Side chains at the interface of a minibinder and an Rrf2 family regulator

The target is a transcriptional regulator of the BadM/Rrf2 family from Verrucomicrobiota, possibly a single domain of it. The site is made of helices and loops that present tyrosines, histidines and lysines.

Target sequence: MQLTTHSDYALRLLIYLTSHSTRKVSTREVADAYGISLNHLTKVAKSLTKAGWLLAARGGGGGLTLAPHTREARVGEIVRYTEYTCDVAECFDAKANTCPITSVCRLKPLLYRAQKAFFDVLDTATIEDIARNPGELNAIFESPRPKQKVRAK

We start from this 75-residue minibinder: QPLSQMSIADAAEELMRRAGSFANGAEARRALDALQRRLEREAGGLSRYRATRIENRLMEFDLMVDDLEEEEARQ

Computed backbone of the complex, before any changes:
């Protein structure tokens, strides 16, 4: 089970911006620091800006900063926004469900509790909390990074 | 069934299910662009929650198409 690229890159972007909060930061700088796609990160940054989590400078090549409340946002709040579904099983979506035992299923309530526990944990930490090791983060970001490997067929 | 005959939510899910059936990135991009324009037209009739979930599904497809187009440019 894996967060989508949208959620993963959103959290990475917010961590980086929190670590560098004294200046505007370009998406290119962040993409280079993580060794990830600039195109993907640019689209993620636009999504977060539309949602009000980021502020973007006008014009091309402008920098990003966090919106005023973003450091205090819970990690679970970001993930709920960026995921297209939080369902852990087919039977959580009545329209798509094909399981015949759903009405009497003892597994579904267990999976529901697991889903809730996942977000309960993410809701215990803010963006500030997960980025409070800026010295360790910056040491990694300032090291030369090899370019991301081209996908194998 | 053509995506135009589905609700916008169903069309977005079906687009992902059909991801492997597009001949190239340009065809996939055209399908994505059509659904994005359709979502813009229909968003006023959707809750903010529903519109966001559809946008996020289309974002996942968009990122996949970026990868496909990038690979094609290397050939």
């Amino acid at each position: 089970m894996q967060l989508t690229t949208h959620s993963d890159y959103a959290l990475r972007l917010l961590i980086y911006l929190t670590s560098h909060s004294t200046r505007k930061v370009s998406t290119r700088e962040v993409a280079d620091a993580y060794g990830i796609s600039l195109n993907h990160l640019t689209k993620v940054a636009k999504s977060l800006t539309k949602a009000g989590w980021l502020l973007a400078a006008r014009g091309g090549g402008g920098g990003l900063t966090l919106a005023p409340h973003t450091r205090e946002a819970r990690v679970g709040e970001i993930v709920r926004y960026t995921e297209y579904t939080c369902d852990v099983a087919e039977c959580f979506d009545a329209k798509a469900n094909t399981c015949p035992i759903t009405s009497v299923c003892r597994l579904k309530p267990l999976l529901y509790r697991a889903q809730k526990a996942f977000f309960d944990v993410l809701d215990t930490a803010t963006i500030e909390d997960i980025a409070r090791n800026p010295g360790e983060l910056n040491a990694i970001f300032e090291s030369p990074r090899p370019k991301q490997k081209v996908r194998a067929k | 069934q053509p995506l135009s005959q589905m609700s916008i939510a169903d069309a977005a899910e079906e687009l992902m299910r059909r991801a492997g059936s597009f001949a190239n990135g340009a065809e996939a991009r055209r399908a994505l662009d059509a659904l994005q324009r359709r979502l813009e037209r229909e968003a006023g009739g959707l809750s903010r929650y529903r519109a966001t979930r559809i946008e996020n599904r289309l974002m996942e497809f968009d990122l996949m198409v970026d990868d496909l187009e990038e690979e094609e440019a290397r050939q």

The binder's third helix runs from target Tyr81 and Tyr84 to His40 and Lys43. All structures and changes in binding here are computed, with no measurement to confirm them. Each mutant carries swaps in the binder and is built on, and compared with, the incumbent, the best design so far.

What happens with Asn56→Tyr + Asp66→His, both in helix 3?

Prediction: The pair is computed to be unfavorable. Binder Asn56 hydrogen-bonds to the backbone of target Tyr81 and Glu83, while binder Asp66 forms a salt bridge with target Lys43. The mutant cannot be placed reliably, so either swap could be responsible.

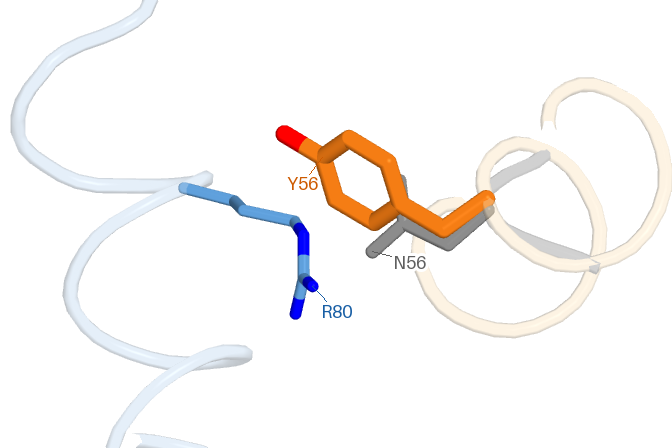
Asn56→Tyr with target Arg80, showing the old side chain in gray, the new in orange and the target in blue. These views use one predicted model apiece and draw its polar contacts as dashes; the text goes by what most predictions agree on, which may be fewer bonds.

How about Asp10→Gln + Asp67→Leu, in helices 1 and 3?

Prediction: Modelled affinity is lower. Glutamine lacks the charge that pairs position 10 with target Lys95, and leucine's side chain cannot hydrogen-bond to target His40. Both losses are plausible causes, though the new pose is uncertain.

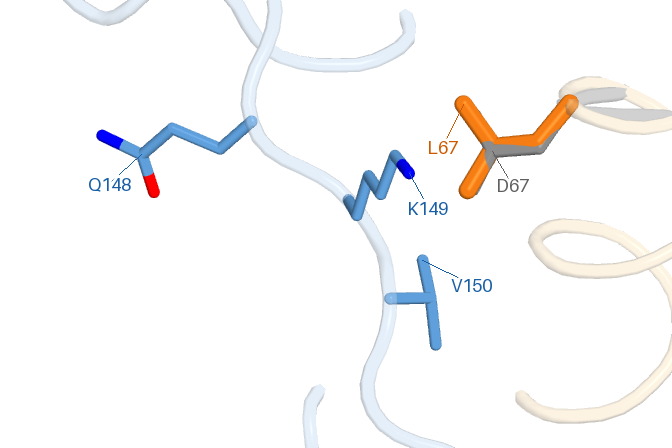
Asp67→Leu with target Gln148, Lys149 and Val150.

What does Asp62→Glu do in helix 3?

Prediction: It lowers predicted affinity. The aspartate lies against target Lys43 in a salt bridge. Glutamate keeps the charge and adds a carbon, suggesting that length matters, but there is no dependable pose to check.

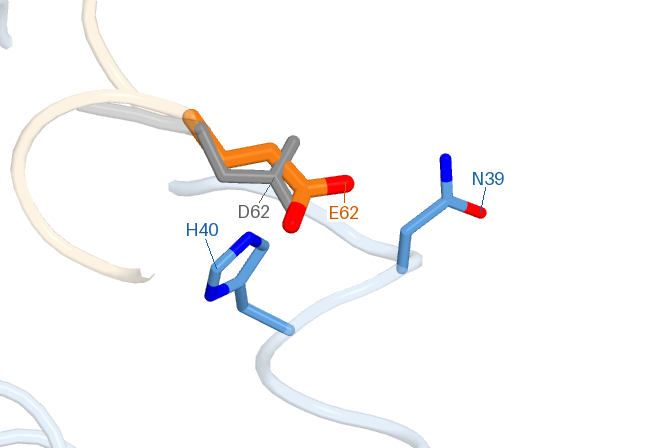
Asp62→Glu with target Asn39 and His40.

And Asn56→Leu on its own?

Prediction: This is computed to be unfavorable, with the binder's placement unresolved. Leucine is about asparagine's size but has no amide to bond with the target backbone. Tyrosine lacks that amide too, so both results point toward its importance.

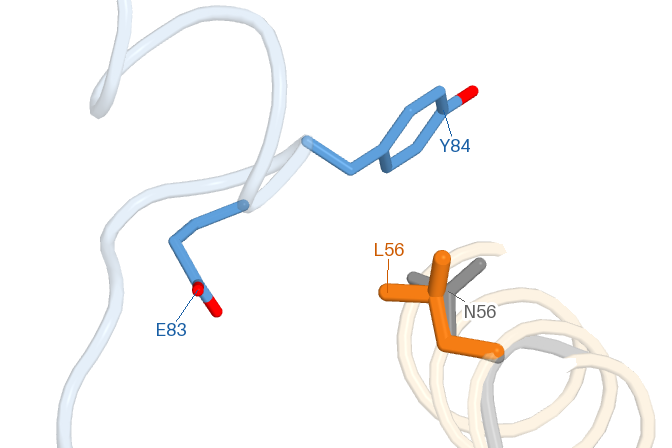
Asn56→Leu with target Glu83 and Tyr84.

Where does Arg53→Glu + Leu68→Ala, in helix 3, leave us?

Prediction: Computed affinity falls. The arginine hydrogen-bonds to target Thr85 and the Tyr84 backbone, whereas the leucine has no lasting target contact. Charge reversal is thus the likelier cause, although the swaps are not separated and the new geometry is doubtful.

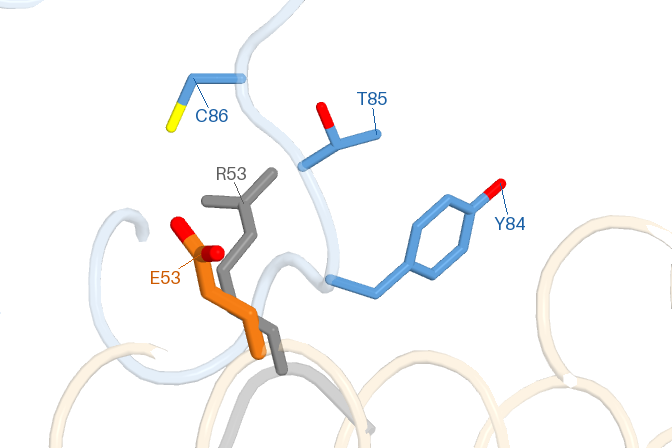
Arg53→Glu with target Tyr84, Thr85 and Cys86.

What would you expect of Arg53→Tyr + Asp67→Tyr?

Prediction: The swaps are computed to be unfavorable. Rings replace charged groups that bond to target Tyr84, Thr85 and His40. They may fit those polar spots poorly, but no trustworthy pose emerges.

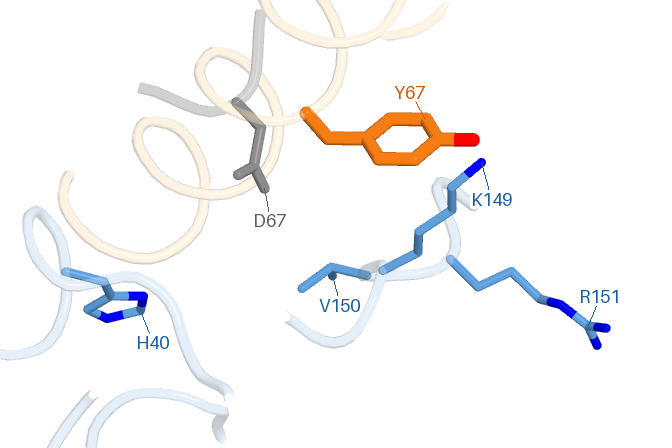
Asp67→Tyr with target His40, Lys149, Val150 and Arg151.

How does Thr52→Val + Glu60→Met, also in helix 3, compare?

Prediction: Its modelled affinity is lower. The threonine rests on target Tyr81 and the glutamate on target Tyr84. Nonpolar replacements might seem to suit those rings, and without a settled pose the contacts do not explain the loss.

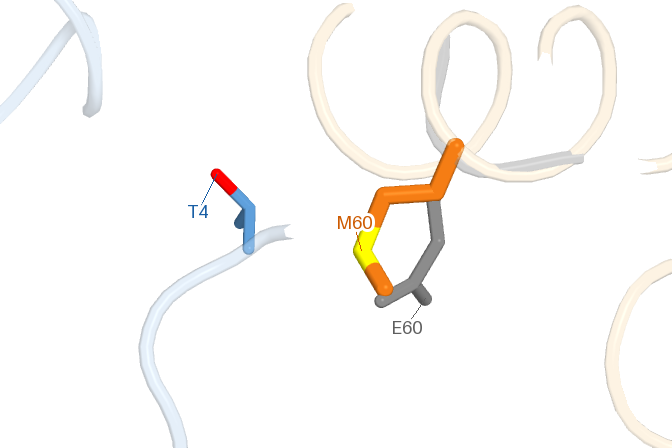
Glu60→Met with target Thr4.

What about Glu60→Ile + Asp66→Tyr?

Prediction: Computed affinity drops, and the starting design remains the incumbent. The acids beside target Tyr84 and Lys43 are both gone. The Lys43 salt bridge may be missed, but this mutant's contacts cannot be assigned.

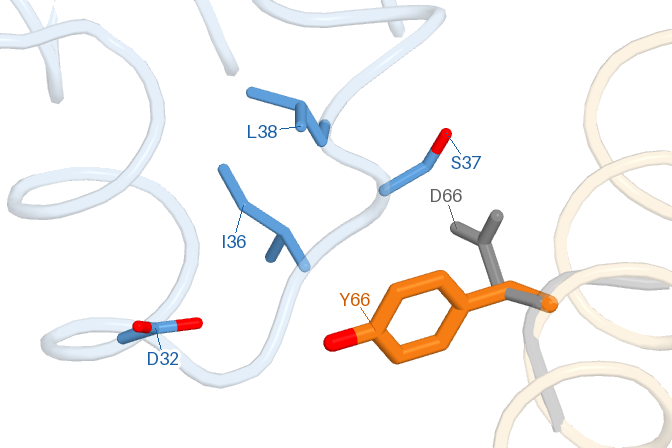
Asp66→Tyr with target Asp32, Ile36, Ser37 and Leu38.

What follows from Arg57→Met, in helix 3?

Prediction: The swap is computed to be favorable, and this mutant becomes the incumbent. Methionine gives up arginine's hydrogen bond to target Tyr84 but keeps the packing, and binder Met16 now meets that tyrosine too. Nonpolar cover for the ring seems worth more than the bond.

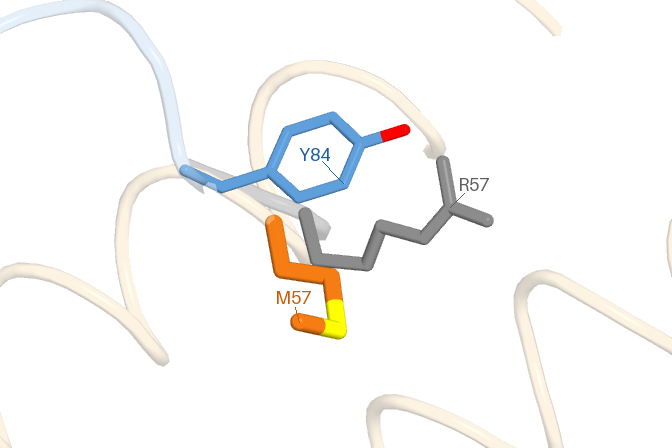
Arg57→Met with target Tyr84.

With Met57 in place, how does Arg29→Trp + Glu60→Leu, in helices 2 and 3, fare?

Prediction: Modelled affinity is far lower, and the pose is unreliable. Tryptophan removes a positive charge close to target Lys43, which in principle should help. But in this incumbent, binder Glu60 hydrogen-bonds to the backbone of target Thr5 and His6, which leucine's side chain cannot do. That loss or tryptophan's bulk may dominate.

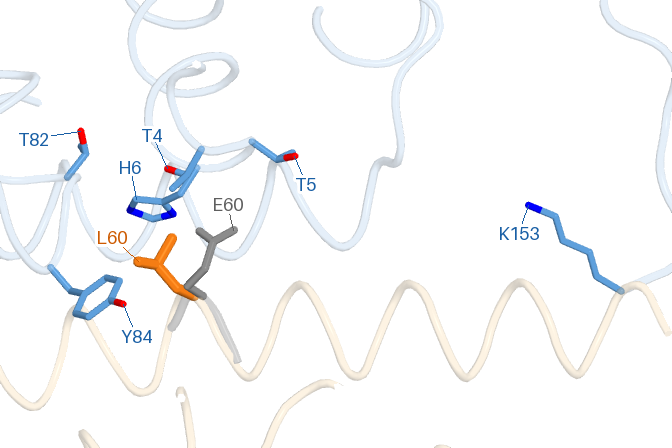
Glu60→Leu with target Thr4, Thr5, His6 and Tyr84.

What does Asp66→Gln do alone?

Prediction: It is computed to be strongly unfavorable. The aspartate hydrogen-bonds to target Asn39, leans on His40 and pairs with Lys43. Glutamine is longer and neutral, so a short acid appears important, though the mutant's own contacts are unclear.

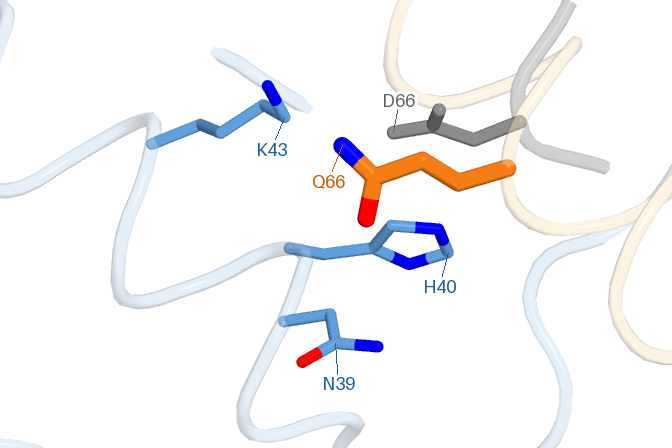
Asp66→Gln with target Asn39, His40 and Lys43.

And Asp62→Lys + Asp66→Met?

Prediction: Expected affinity falls steeply. Both aspartates form salt bridges with target Lys43. The swaps remove that attraction and may add repulsion, and no convincing pose results.

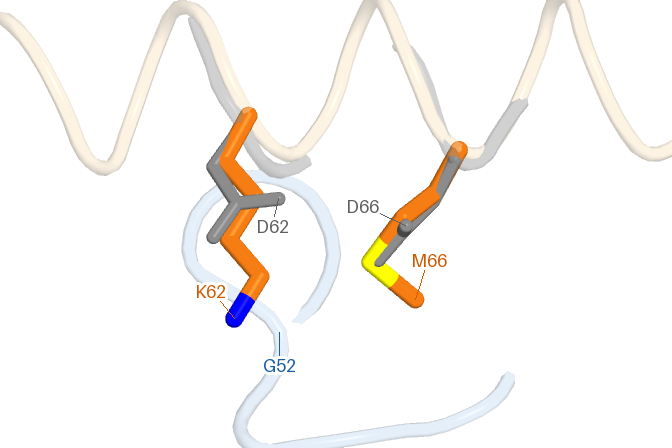
Asp62→Lys + Asp66→Met with target Gly52.

What is the effect of Glu60→His?

Prediction: Computed affinity is lower. Histidine still sits against target Thr4 and Tyr84 but loses the bonds to the Thr5 and His6 backbone. Binder Leu63 also gains contact with target His6 while losing its backbone hydrogen bond to His40. Like the earlier mutants at position 60, this suggests that packing cannot replace the carboxylate.

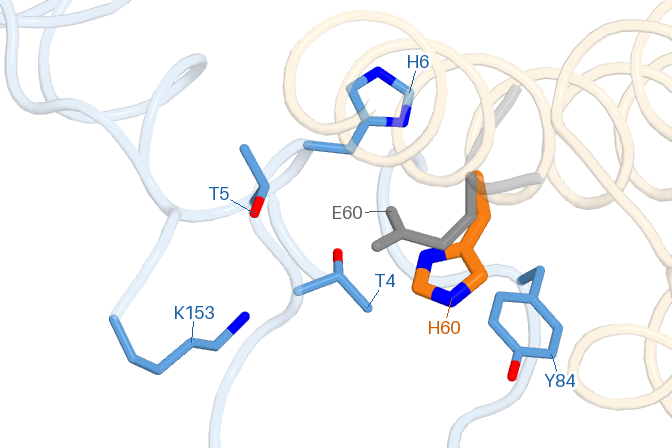
Glu60→His with target Thr4, Thr5, His6 and Tyr84.

How would you rank Met57→Ile + Leu63→Tyr, both in helix 3?

Prediction: The pair is computed to be highly unfavorable. The methionine covers target Tyr84, and the leucine nestles among target Thr5, His40 and Lys43. Isoleucine's branching or tyrosine's hydroxyl could interfere, but the pose is too uncertain to tell.

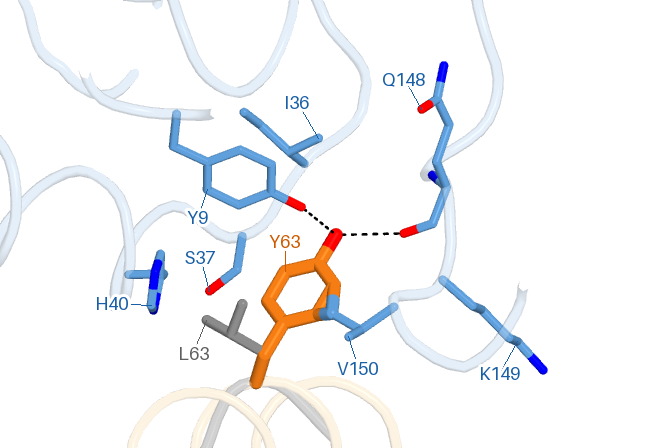
Leu63→Tyr with target Tyr9, Ile36, His40 and Val150.

What about Met57→Trp?

Prediction: Modelled affinity is about unchanged, so Met57 stays. Tryptophan also lies on target Tyr84. Binder Asn56 gains contacts with target Thr82 and Glu83, while binder Met16 and Met59 lose touch with target Tyr84 and Val44, respectively. Gains and losses may cancel.

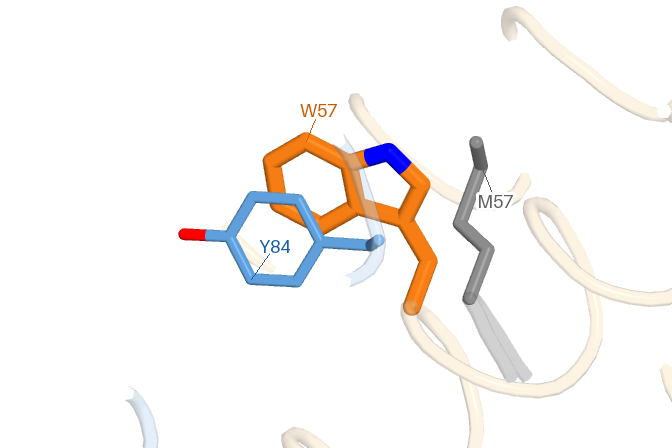
Met57→Trp with target Tyr84.

What comes of Arg53→Thr + Asp67→Thr?

Prediction: The change is computed to be unfavorable. Position 53 loses its bond to the target Tyr84 backbone and only grazes that residue, while position 67 lets go of target His40. Threonine probably lacks the reach for these contacts.

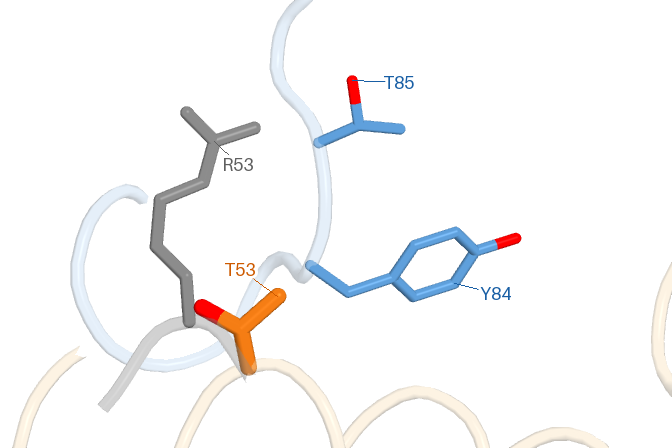
Arg53→Thr with target Tyr84 and Thr85.

How does Glu55→Trp + Met57→Val, in helix 3, turn out?

Prediction: Expected affinity is lower. Tryptophan trades a salt bridge with target Lys50 for a glancing contact. Valine still meets target Tyr84, but binder Met16 no longer does. Either loss could contribute.

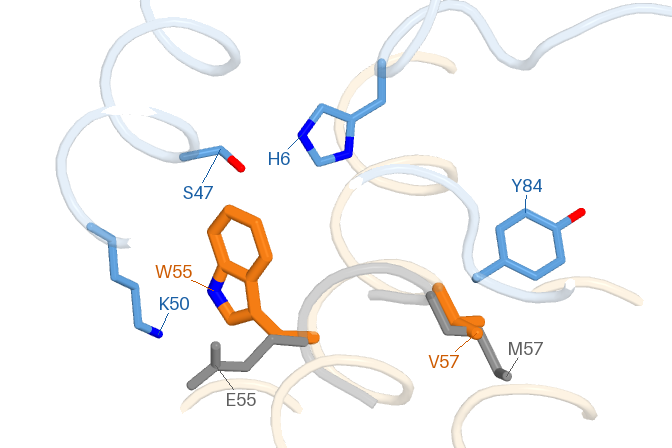
Glu55→Trp + Met57→Val with target His6, Ser47, Lys50 and Tyr84.

What do you make of Arg53→Lys + Leu63→Phe?

Prediction: The pair is computed to be strongly favorable, and both swaps join the incumbent. Lysine stays against target Tyr84 but shifts its hydrogen bonding to the backbone of target Arg80 and Glu83. Phenylalanine keeps leucine's contacts and adds target His6. Binder Met16 and Met59 lose some packing, which these gains apparently outweigh, though neither swap can be credited alone.

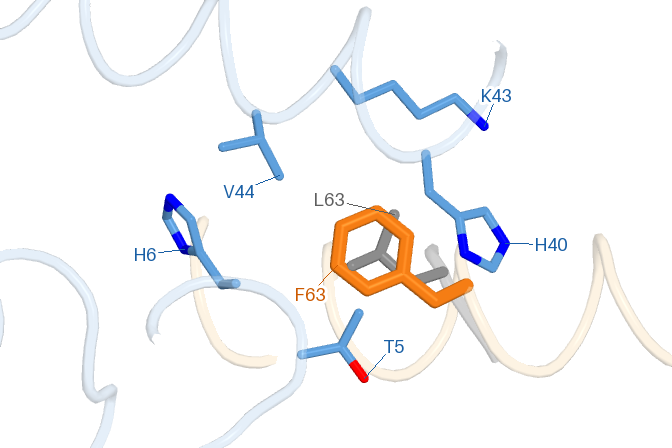
Leu63→Phe with target Thr5, His6, His40, Lys43 and Val44.

What happens with Glu13→Lys + Met59→Leu, in helices 1 and 3?

Prediction: Modelled affinity is higher, and both swaps are kept. At position 13, an acid close to target Asp93 gives way to a salt bridge with it. Leucine holds methionine's contact with target His6 and regains packing against Lys43. Either or both may help.

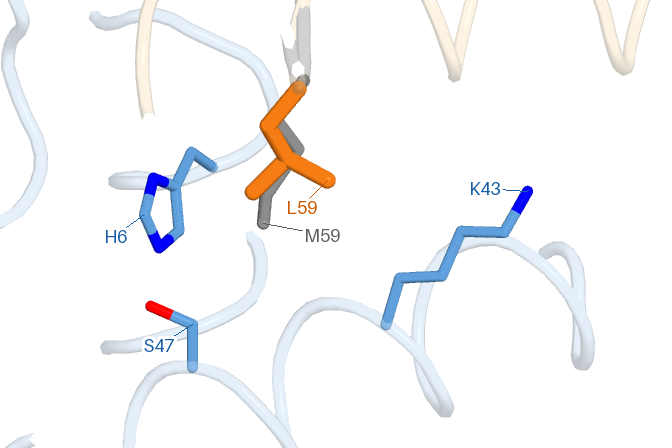
Met59→Leu with target His6, Lys43 and Ser47.

The best design overall carries Glu13→Lys + Arg53→Lys + Arg57→Met + Met59→Leu + Leu63→Phe, and its predicted affinity is far higher than that of the start.

Its sequence: QPLSQMSIADAAKELMRRAGSFANGAEARRALDALQRRLEREAGGLSRYRATKIENMLLEFDFMVDDLEEEEARQ

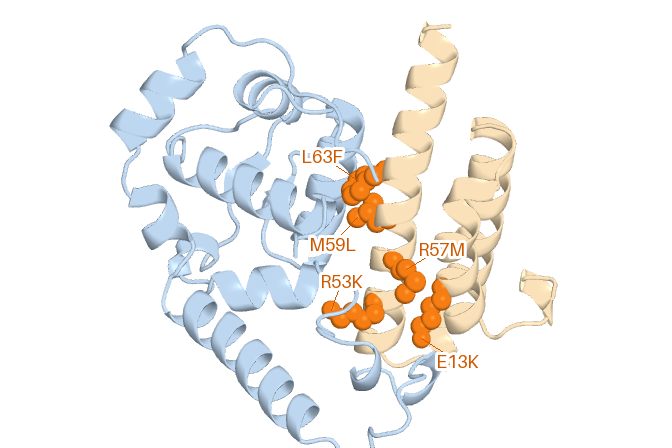
The final complex, with the target pale blue, the binder pale orange and side chains that differ from the start as orange spheres.

So what does this target want? The predictions favor a helix with nonpolar side chains at the centre of its binding face: methionine, or about equally tryptophan, at 57 against target Tyr84, leucine at 59 against target His6 and Lys43, and phenylalanine at 63 among target Thr5, His6, His40 and Val44. The last two are supported only by paired swaps.

Around them, the predictions favor groups that hydrogen-bond to the target's backbone, namely binder Lys53, Asn56 and Glu60. They also favor complementary charge, most clearly short aspartates at 62 and 66 for target Lys43. With less certainty, they support binder Lys13, Glu55 and Asp67 as partners for target Asp93, Lys50 and His40, respectively. They weigh against making these polar positions hydrophobic, removing or reversing their charges, or lengthening the acid at 62.